Designing a minibinder against GemA

The target is the regulatory protein GemA from Aeromonas, possibly just one domain of it. Its binding site is mostly helical, mixing small and nonpolar residues with several charged ones.

Target sequence: MSAIKSDEQSNKPSSDRTRLIRLVQVGRRALGLDEETYRELLTQQSGKRSAAELTLQELEKVLVAMKAAGFKPTVKRPVKGVTSQRLSPVSGALVRAGEIGVIRAVWITMHRHGLLRDGSETALNHYVERQTARINKGIGVAEVAWLSEALAYRVLESLKNWHKREMVKVLQAAKKTVPINEKTGRVAGYQTVLAAFKQIKAETHDGR

Starting binder, 75 residues: MSELERILEQRRKKLDEMDEEMAAIFFSSFLGDYFEIKKKYPDPQPELGVSREEFDRLMEEFVEEGIRRGLIPSQ

Predicted starting complex, target first:
């Protein structure tokens, strides 16, 4: 007996909720989430432990996070001849974790160098959500840990560009030479600018 | 070369591209990922195609590489 009622929860049609809950369960299985990891995902997206407690909008956020992590609800994989080229789900997660690790390293470095007010994982997650919403038709990924490989690459590129711009501003304000690529005449690559920036940070820190 | 070996080689290449400060942060993130994967997949054979012994050996080699590079925090 369903005595108390999804209806009291300011409901949309119950078939929409049932469909979204079912898709979330399919995504849970497809991503290989164990019970504890799945509950953490729900809690992080909604503050709630059970999918039955989520609003339609919260269920959509969970599903978006699962899709960003690589869940594709009705995907037929390409021809069998390319199976040896395809990563297993766990191998794909490990490759993705490598890109996410670089994103975290850049974020923490920006904070240590005084270019970010808040270096926390929470603040990084807000940045990721904003950036992925721009790329993904308004649908943001709530946490850096759930970025797909493609989205992680795009986020990392955006973050490196932002970091480089901030470092160039500091070099210019300090009246230091901004490194230039002699072949193109444009600002040098990220690592070259970073090295120049760290040189002035060392000078300021030691004597200033 | 196993799939895991290729993945770890990619991580070594990323470390080679980073300055030392950033590499230490990246390496710490890897250790967290390793722990979570080990916890989630106590038998890695079905998912990663390597024995438990091979998984542990490769991860320990990568940790030792981080130590040789000076990436372990001094704390």
């Amino acid at each position: 007996m369903s005595a108390i009622k999804s209806d009291e929860q300011s409901n949309k049609p119950s078939s929409d909720r049932t469909r979204l809950i079912r898709l979330v369960q399919v995504g849970r299985r497809a991503l290989g989430l164990d019970e504890e990891t799945y509950r953490e995902l729900l809690t992080q997206q909604s503050g709630k432990r059970s999918a039955a407690e989520l609003t339609l909008q919260e269920l959509e956020k969970v599903l978006v996070a699962m899709k960003a992590a690589g869940f594709k609800p009705t995907v037929k994989r390409p021809v069998k001849g390319v199976t040896s080229q395809r990563l297993s789900p766990v191998s794909g997660a490990l490759v993705r974790a490598g890109e996410i690790g670089v994103i975290r390293a850049v974020w923490i470095t920006m904070h240590r160098h005084g270019l970010l007010r808040d270096g926390s994982e929470t603040a990084l997650n807000h940045y990721v959500e904003r950036q992925t919403a721009r790329i993904n038709k308004g649908i943001g990924v709530a946490e850096v840990a759930w970025l797909s490989e493609a989205l992680a690459y795009r986020v990392l590129e955006s973050l490196k560009n932002w970091h480089k711009r901030e470092m160039v501003k500091v070099l210019q304000a300090a009246k230091k030479t901004v490194p230039i690529n002699e072949k193109t005449g444009r600002v040098a690559g990220y690592q070259t600018v970073l090295a120049a920036f760290k040189q002035i940070k060392a000078e300021t820190h030691d004597g200033r | 070369m196993s799939e895991l070996e290729r993945i770890l080689e990619q991580r070594r290449k990323k470390l080679d591209e980073m300055d030392e400060e950033m590499a230490a942060i990246f390496f710490s993130s890897f250790l967290g990922d390793y722990f979570e994967i080990k916890k989630k997949y106590p038998d890695p054979q079905p998912e990663l195609g390597v024995s438990r012994e091979e998984f542990d050996r490769l991860m320990e080699e990568f940790v030792e590489e981080g130590i040789r590079r000076g990436l372990i925090p001094s704390q």

All structures here are computed, and every outcome reflects a calculated assessment of the interface rather than a measurement. Residues belong to the binder unless marked as GemA's or the target's.

Initially, the binder's first helix lays I7 against GemA's L94 and V95, while its second runs along the target's A97 to R112. D19 and E21 form salt bridges with GemA's K198.

How does F26S+D33L+Y34F, in the second helix, compare with the start?

Prediction: It comes out far ahead and is carried forward. F26 pressed against GemA's G98, G101 and V102, which serine only grazes. L33 adds the target's I100, F34 reaches its L94, and the unchanged F30 and S29 gain contacts. Removing a bulky ring may let the helices settle together, though this mutant cannot apportion the credit.

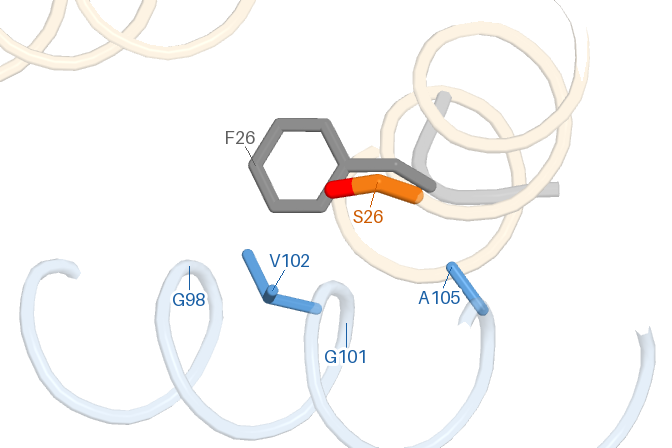
F26S beside GemA's G98, G101, V102 and A105, with the old side chain gray, the new one orange and target residues blue. Each close-up shows one of several predicted models, with close polar atoms joined by dashes; some don't hold up in repeat predictions, and the text doesn't count them.

What does F30Y do in the same helix?

Prediction: Predicted affinity is much lower. Both rings contact GemA's L94, A97 and G98, although I37 loses the target's A93. The added hydroxyl probably suits this nonpolar patch poorly, since burying it without a hydrogen-bond partner is costly.

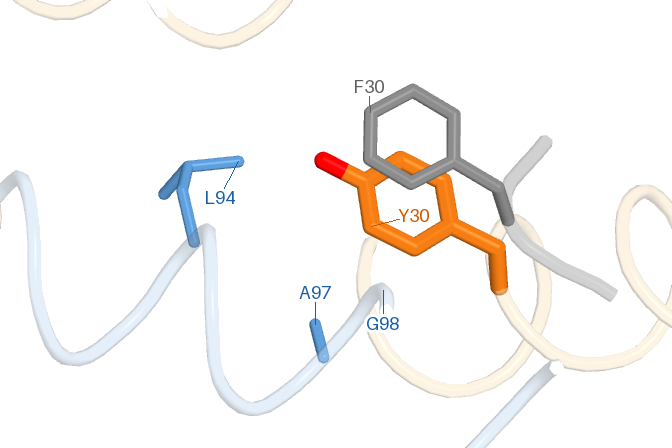
F30Y beside GemA's L94, A97 and G98.

How does the second helix take E21Y+M22S+K40H?

Prediction: The calculation strongly disfavors it and finds no reliable placement for the binder. E21 had formed salt bridges with GemA's R112 and K198, M22 had filled a pocket lined by the target's A105, V106, T109, Y190 and L194, and K40 had touched GemA's E36. Losing the negative charge, the pocket filling or both could be responsible.

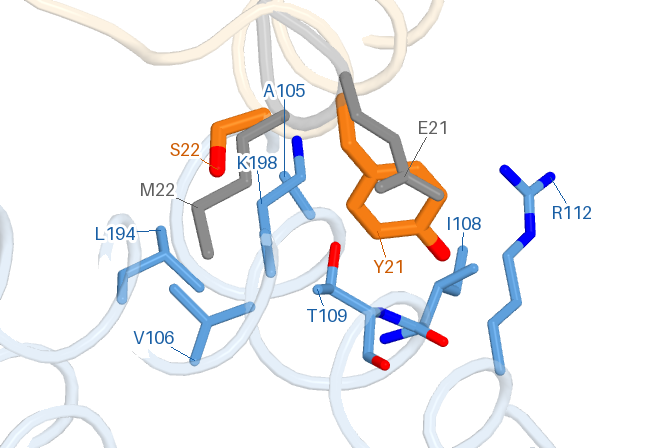
E21Y+M22S laid onto the earlier design's pose, near GemA's V106, R112, L194 and K198.

What follows from M22L+E47D?

Prediction: The pair is predicted to boost binding, and both mutations are kept. L22 meets the same pocket residues as methionine, with a less flexible side chain. In a loop, D47 stays against GemA's V90 but loses a backbone hydrogen bond to its S88, while E21 gains a hydrogen bond to the target's H113. Neither mutation can be credited alone.

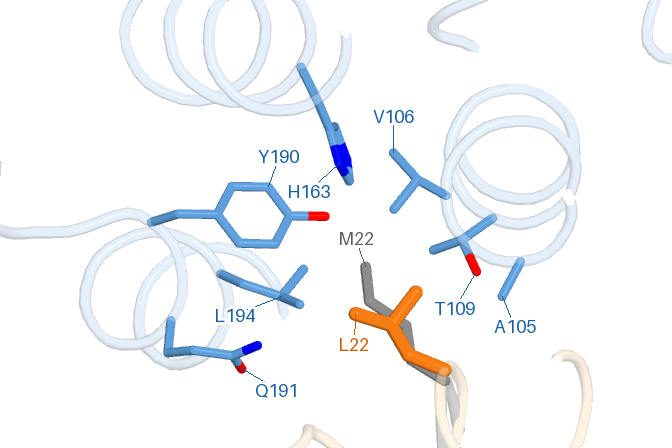
M22L among GemA's A105, V106, T109, Y190 and L194.

Where does I25V+L33I+E36Y stand against the best design so far?

Prediction: This second-helix mutant falls far behind. The shorter V25 no longer reaches GemA's R112, I33 loses the target's I100, and position 36 has no lasting contact either way. Reduced packing at position 25 is one possible cause.

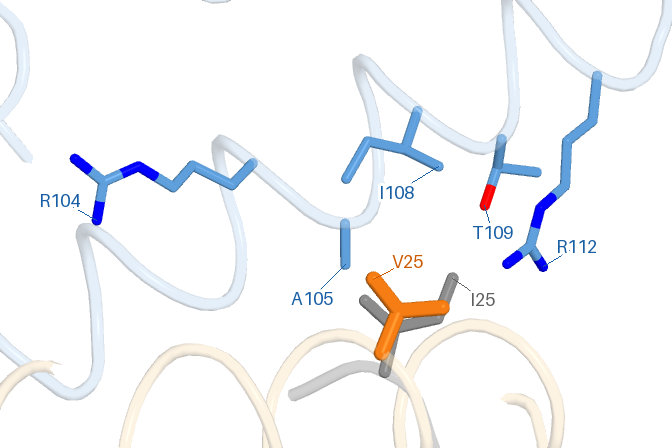
I25V beside GemA's A105, I108 and R112.

What happens with R11K, in the first helix?

Prediction: It is predicted to diminish binding. Arginine formed a hydrogen bond to the backbone of GemA's G98 and a salt bridge with its E99. Lysine still touches that glycine but makes neither bond, suggesting that equal charge does not replace arginine's reach and geometry in this pose.

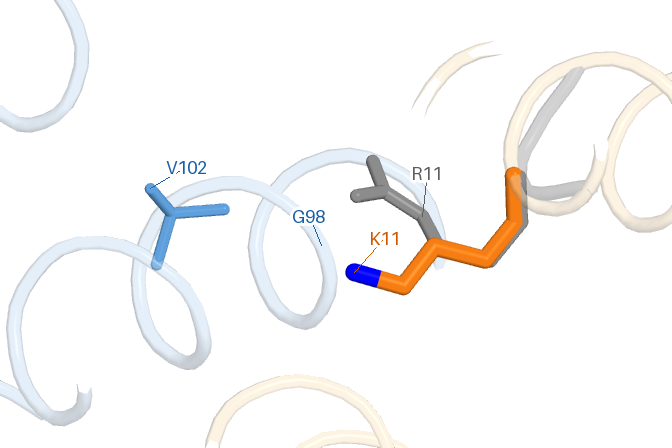
R11K near GemA's G98 and V102, with the old binder laid onto the new pose.

How does S29F fare in the second helix?

Prediction: Predicted affinity is about unchanged, and serine stays. A hydrogen bond to GemA's R104 gives way to ring contacts with the target's G101, R104 and I108. The extra packing may simply offset the lost bond.

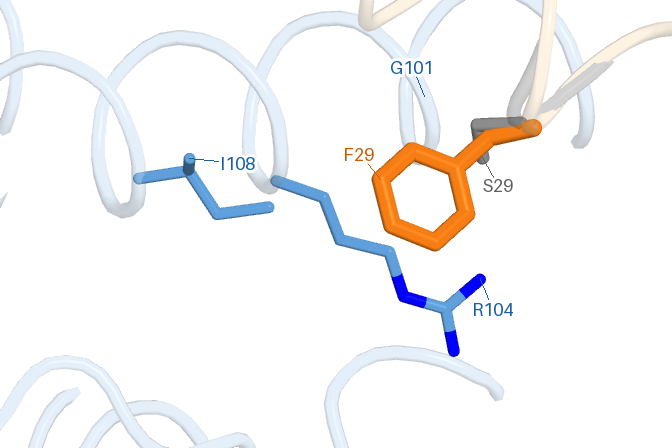
S29F beside GemA's G101, R104 and I108.

What is the effect of D19W+L22F+I25F?

Prediction: The mutant is heavily disfavored by the calculation, which yields no trustworthy complex. Tryptophan removes the charge that paired loop residue D19 with GemA's K198. The phenylalanines replace aliphatic side chains that both met the target's A105, so crowding is plausible but unconfirmed.

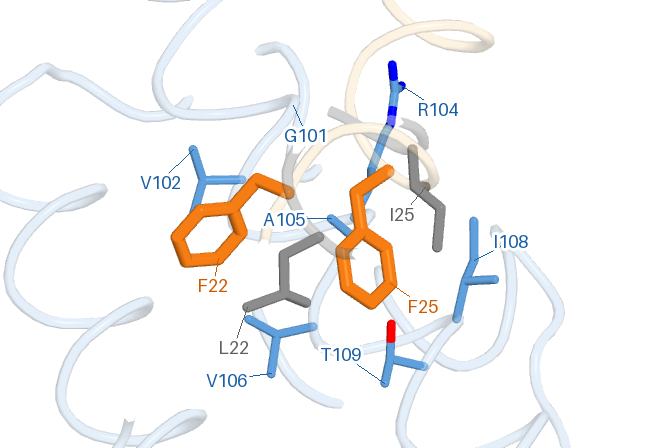
L22F+I25F laid onto the earlier design's pose, near GemA's A105, V106, I108 and T109.

Which way does R11L+I37F+Y41M go?

Prediction: It comes out behind. L11 touches GemA's A97 but cannot make arginine's polar bonds. F37, in the second helix, spreads over the target's V90, S91 and L94, while loop residue M41 gives up tyrosine's contact with that valine. L22 also loses part of its pocket, so the cost may have several sources.

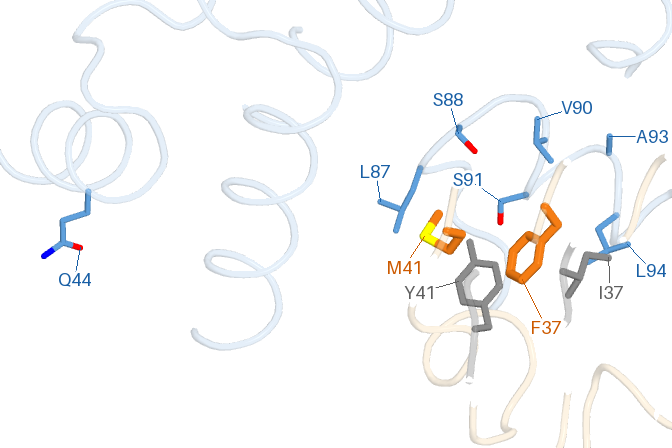
I37F+Y41M near GemA's S88, V90, S91, A93 and L94.

What comes of L4I+K14F+L22E?

Prediction: Modelled affinity drops sharply, and the binder's position becomes uncertain. In the first helix, L4 only brushed GemA's L94, but K14 had a salt bridge with the target's E99 that phenylalanine cannot form. E22 would put a charge into a largely nonpolar pocket, a likely penalty that is not isolated here.

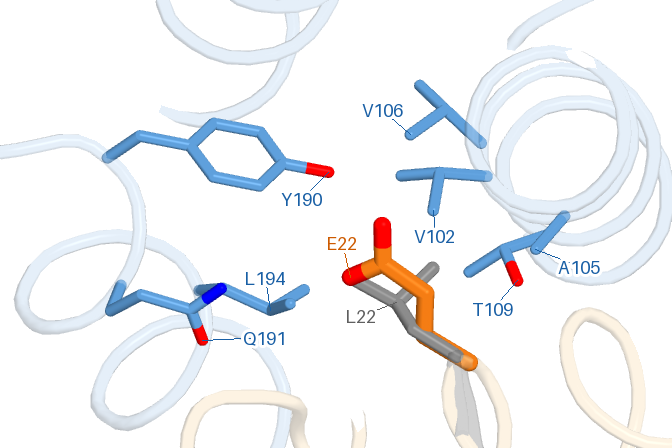
L22E laid onto the earlier design's pose, among GemA's A105, V106, Y190 and L194.

What does S26F do on its own?

Prediction: Restoring the original ring is predicted to diminish binding greatly. It again covers GemA's G98, G101 and V102, but S29 loses its hydrogen bond to the target's R104, and I7 loses the target's S91. Glycines allow a partner helix to approach closely, so a large residue here probably acts as a wedge.

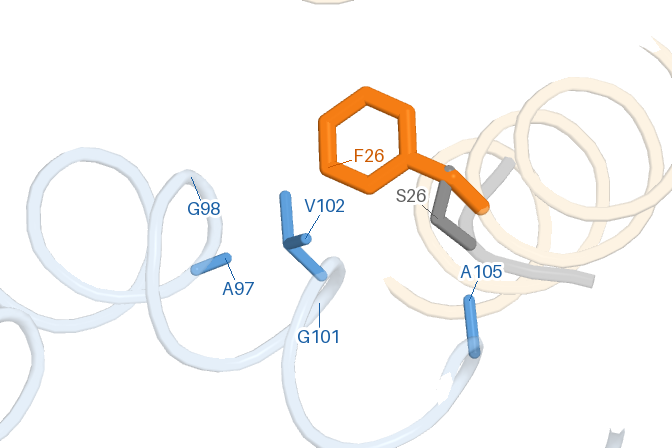
S26F beside GemA's A97, G98, G101 and V102.

How does D19W+L33M compare?

Prediction: It trails far behind, and no credible complex emerges. D19 had touched GemA's L194 and paired with its K198, while L33 had met the target's A97 and I100. Both mutants containing D19W fare badly, which points toward the lost charge or added bulk there without proving it.

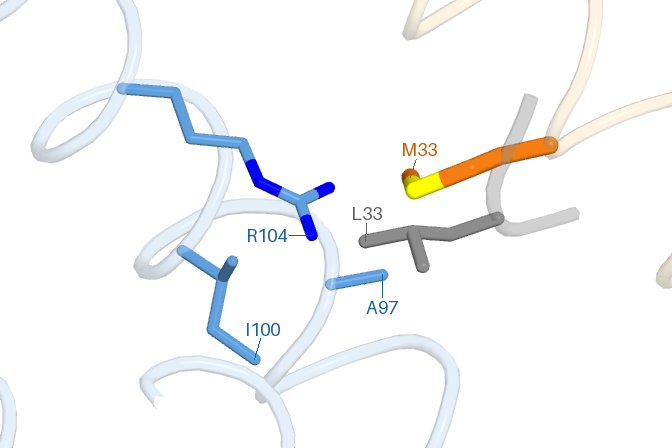
L33M laid onto the earlier design's pose, near GemA's A97, I100 and R104.

How does L33D fare alone?

Prediction: This reversion is favored by the calculation and becomes the best design so far. Aspartate keeps GemA's A97 and lets go of its I100. Meanwhile M18 and F30 gain the target's V102, and R11 moves its hydrogen bond to the backbone of GemA's L94. The benefit may lie in this resettling, since the local contacts do not explain it.

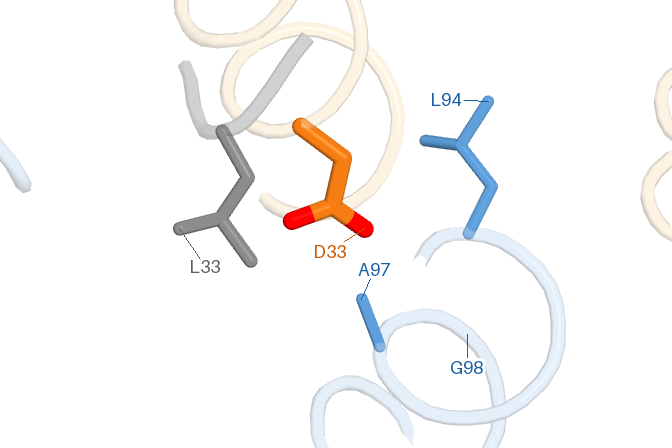
L33D near GemA's L94, A97 and G98, with the old binder laid onto the new pose.

How does the design respond to A24K+L71K?

Prediction: It lands far behind, with no dependable binding arrangement. Neither A24 in the second helix nor L71 near the chain's end had a stable target contact, so the interface offers no explanation. The new charges might disturb the binder's own fold.

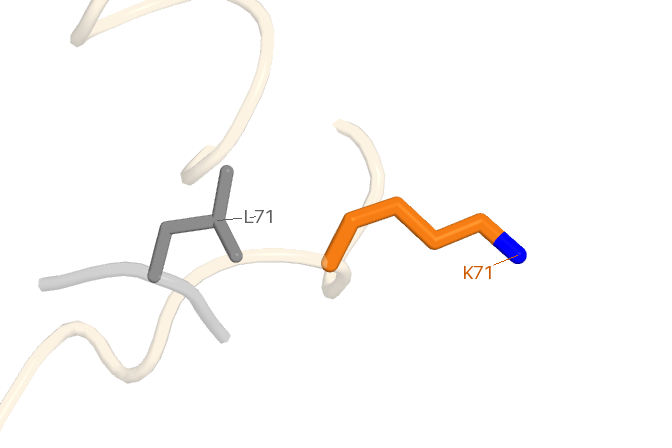
L71K, with no target residue close enough to be drawn.

What does R11F+E36R+D47S do?

Prediction: It comes out about level and is not kept. F11 trades arginine's hydrogen bond to the backbone of GemA's L94 for contact with its G98. S47 stays by the target's V90 and S91 with less hydrogen bonding, and R36 finds no lasting partner. The binder shifts and S29 regains its bond to GemA's R104, which may help offset the losses.

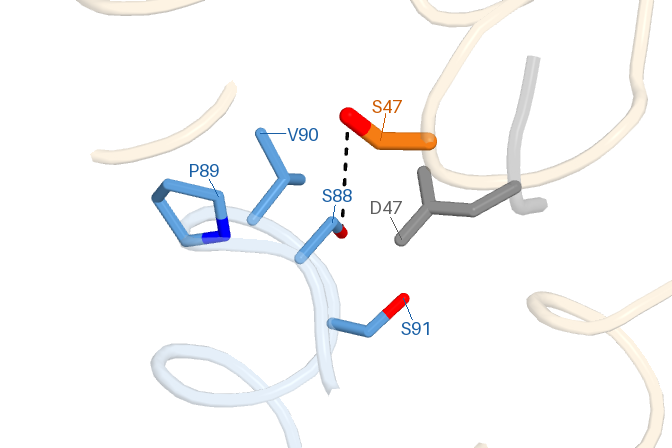
D47S beside GemA's S88, P89, V90 and S91.

What is the outcome of S26F+F35Y, in the second helix?

Prediction: Predicted affinity is far lower. Position 35 stays off the interface with either ring, while F26 again presses on GemA's G98, G101 and V102, and F30 loses the target's G98. Together with the result for S26F alone, this suggests that bulk at position 26 is the main cost.

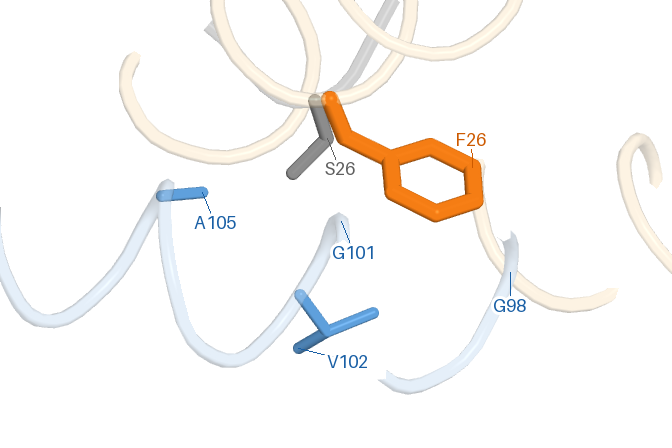
S26F beside GemA's G98, G101, V102 and A105.

The best design overall carries M22L+F26S+Y34F+E47D, with position 33 back at aspartate. It comes out far ahead of the start in the prediction, and its interface is modelled with confidence.

Final binder: MSELERILEQRRKKLDEMDEELAAISFSSFLGDFFEIKKKYPDPQPDLGVSREEFDRLMEEFVEEGIRRGLIPSQ

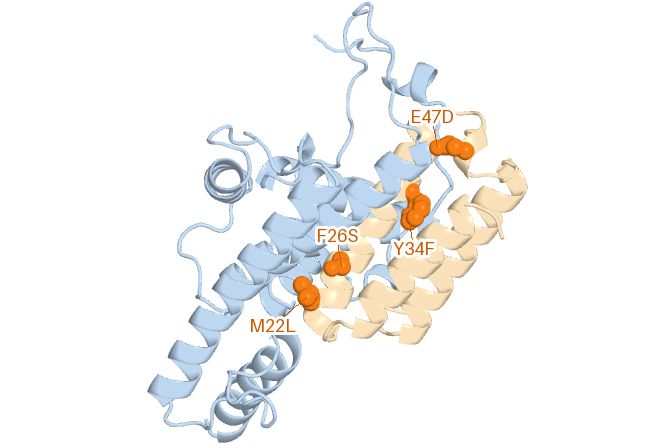
The whole final complex, with GemA pale blue, the binder pale orange and side chains that differ from the start as orange spheres.

Against GemA, the predictions favor a helix that lies close to the target's G98 and G101. The clearest evidence supports a small residue such as serine at binder position 26, phenylalanine over tyrosine at 30, and aspartate over leucine at 33. Medium aliphatic side chains, L22 and I25, cover the patch around GemA's A105, while I7, F34 and I37 gather around its L94.

Polar contacts flank this core. D19 and E21 pair with GemA's K198, E21 also with its R112, and K14 with its E99, while D47 hydrogen-bonds to the target's V90 and S91. Arginine is favored over lysine at binder position 11, although phenylalanine is tolerated there in one combination, as it is at 29.

The calculations argue most directly against a ring at 26 and a ring hydroxyl at 30. On the less certain evidence of combined mutations, they also discourage removing the acids at 19 and 21, placing polar or aromatic residues at 22, and changing the size of the side chain at 25.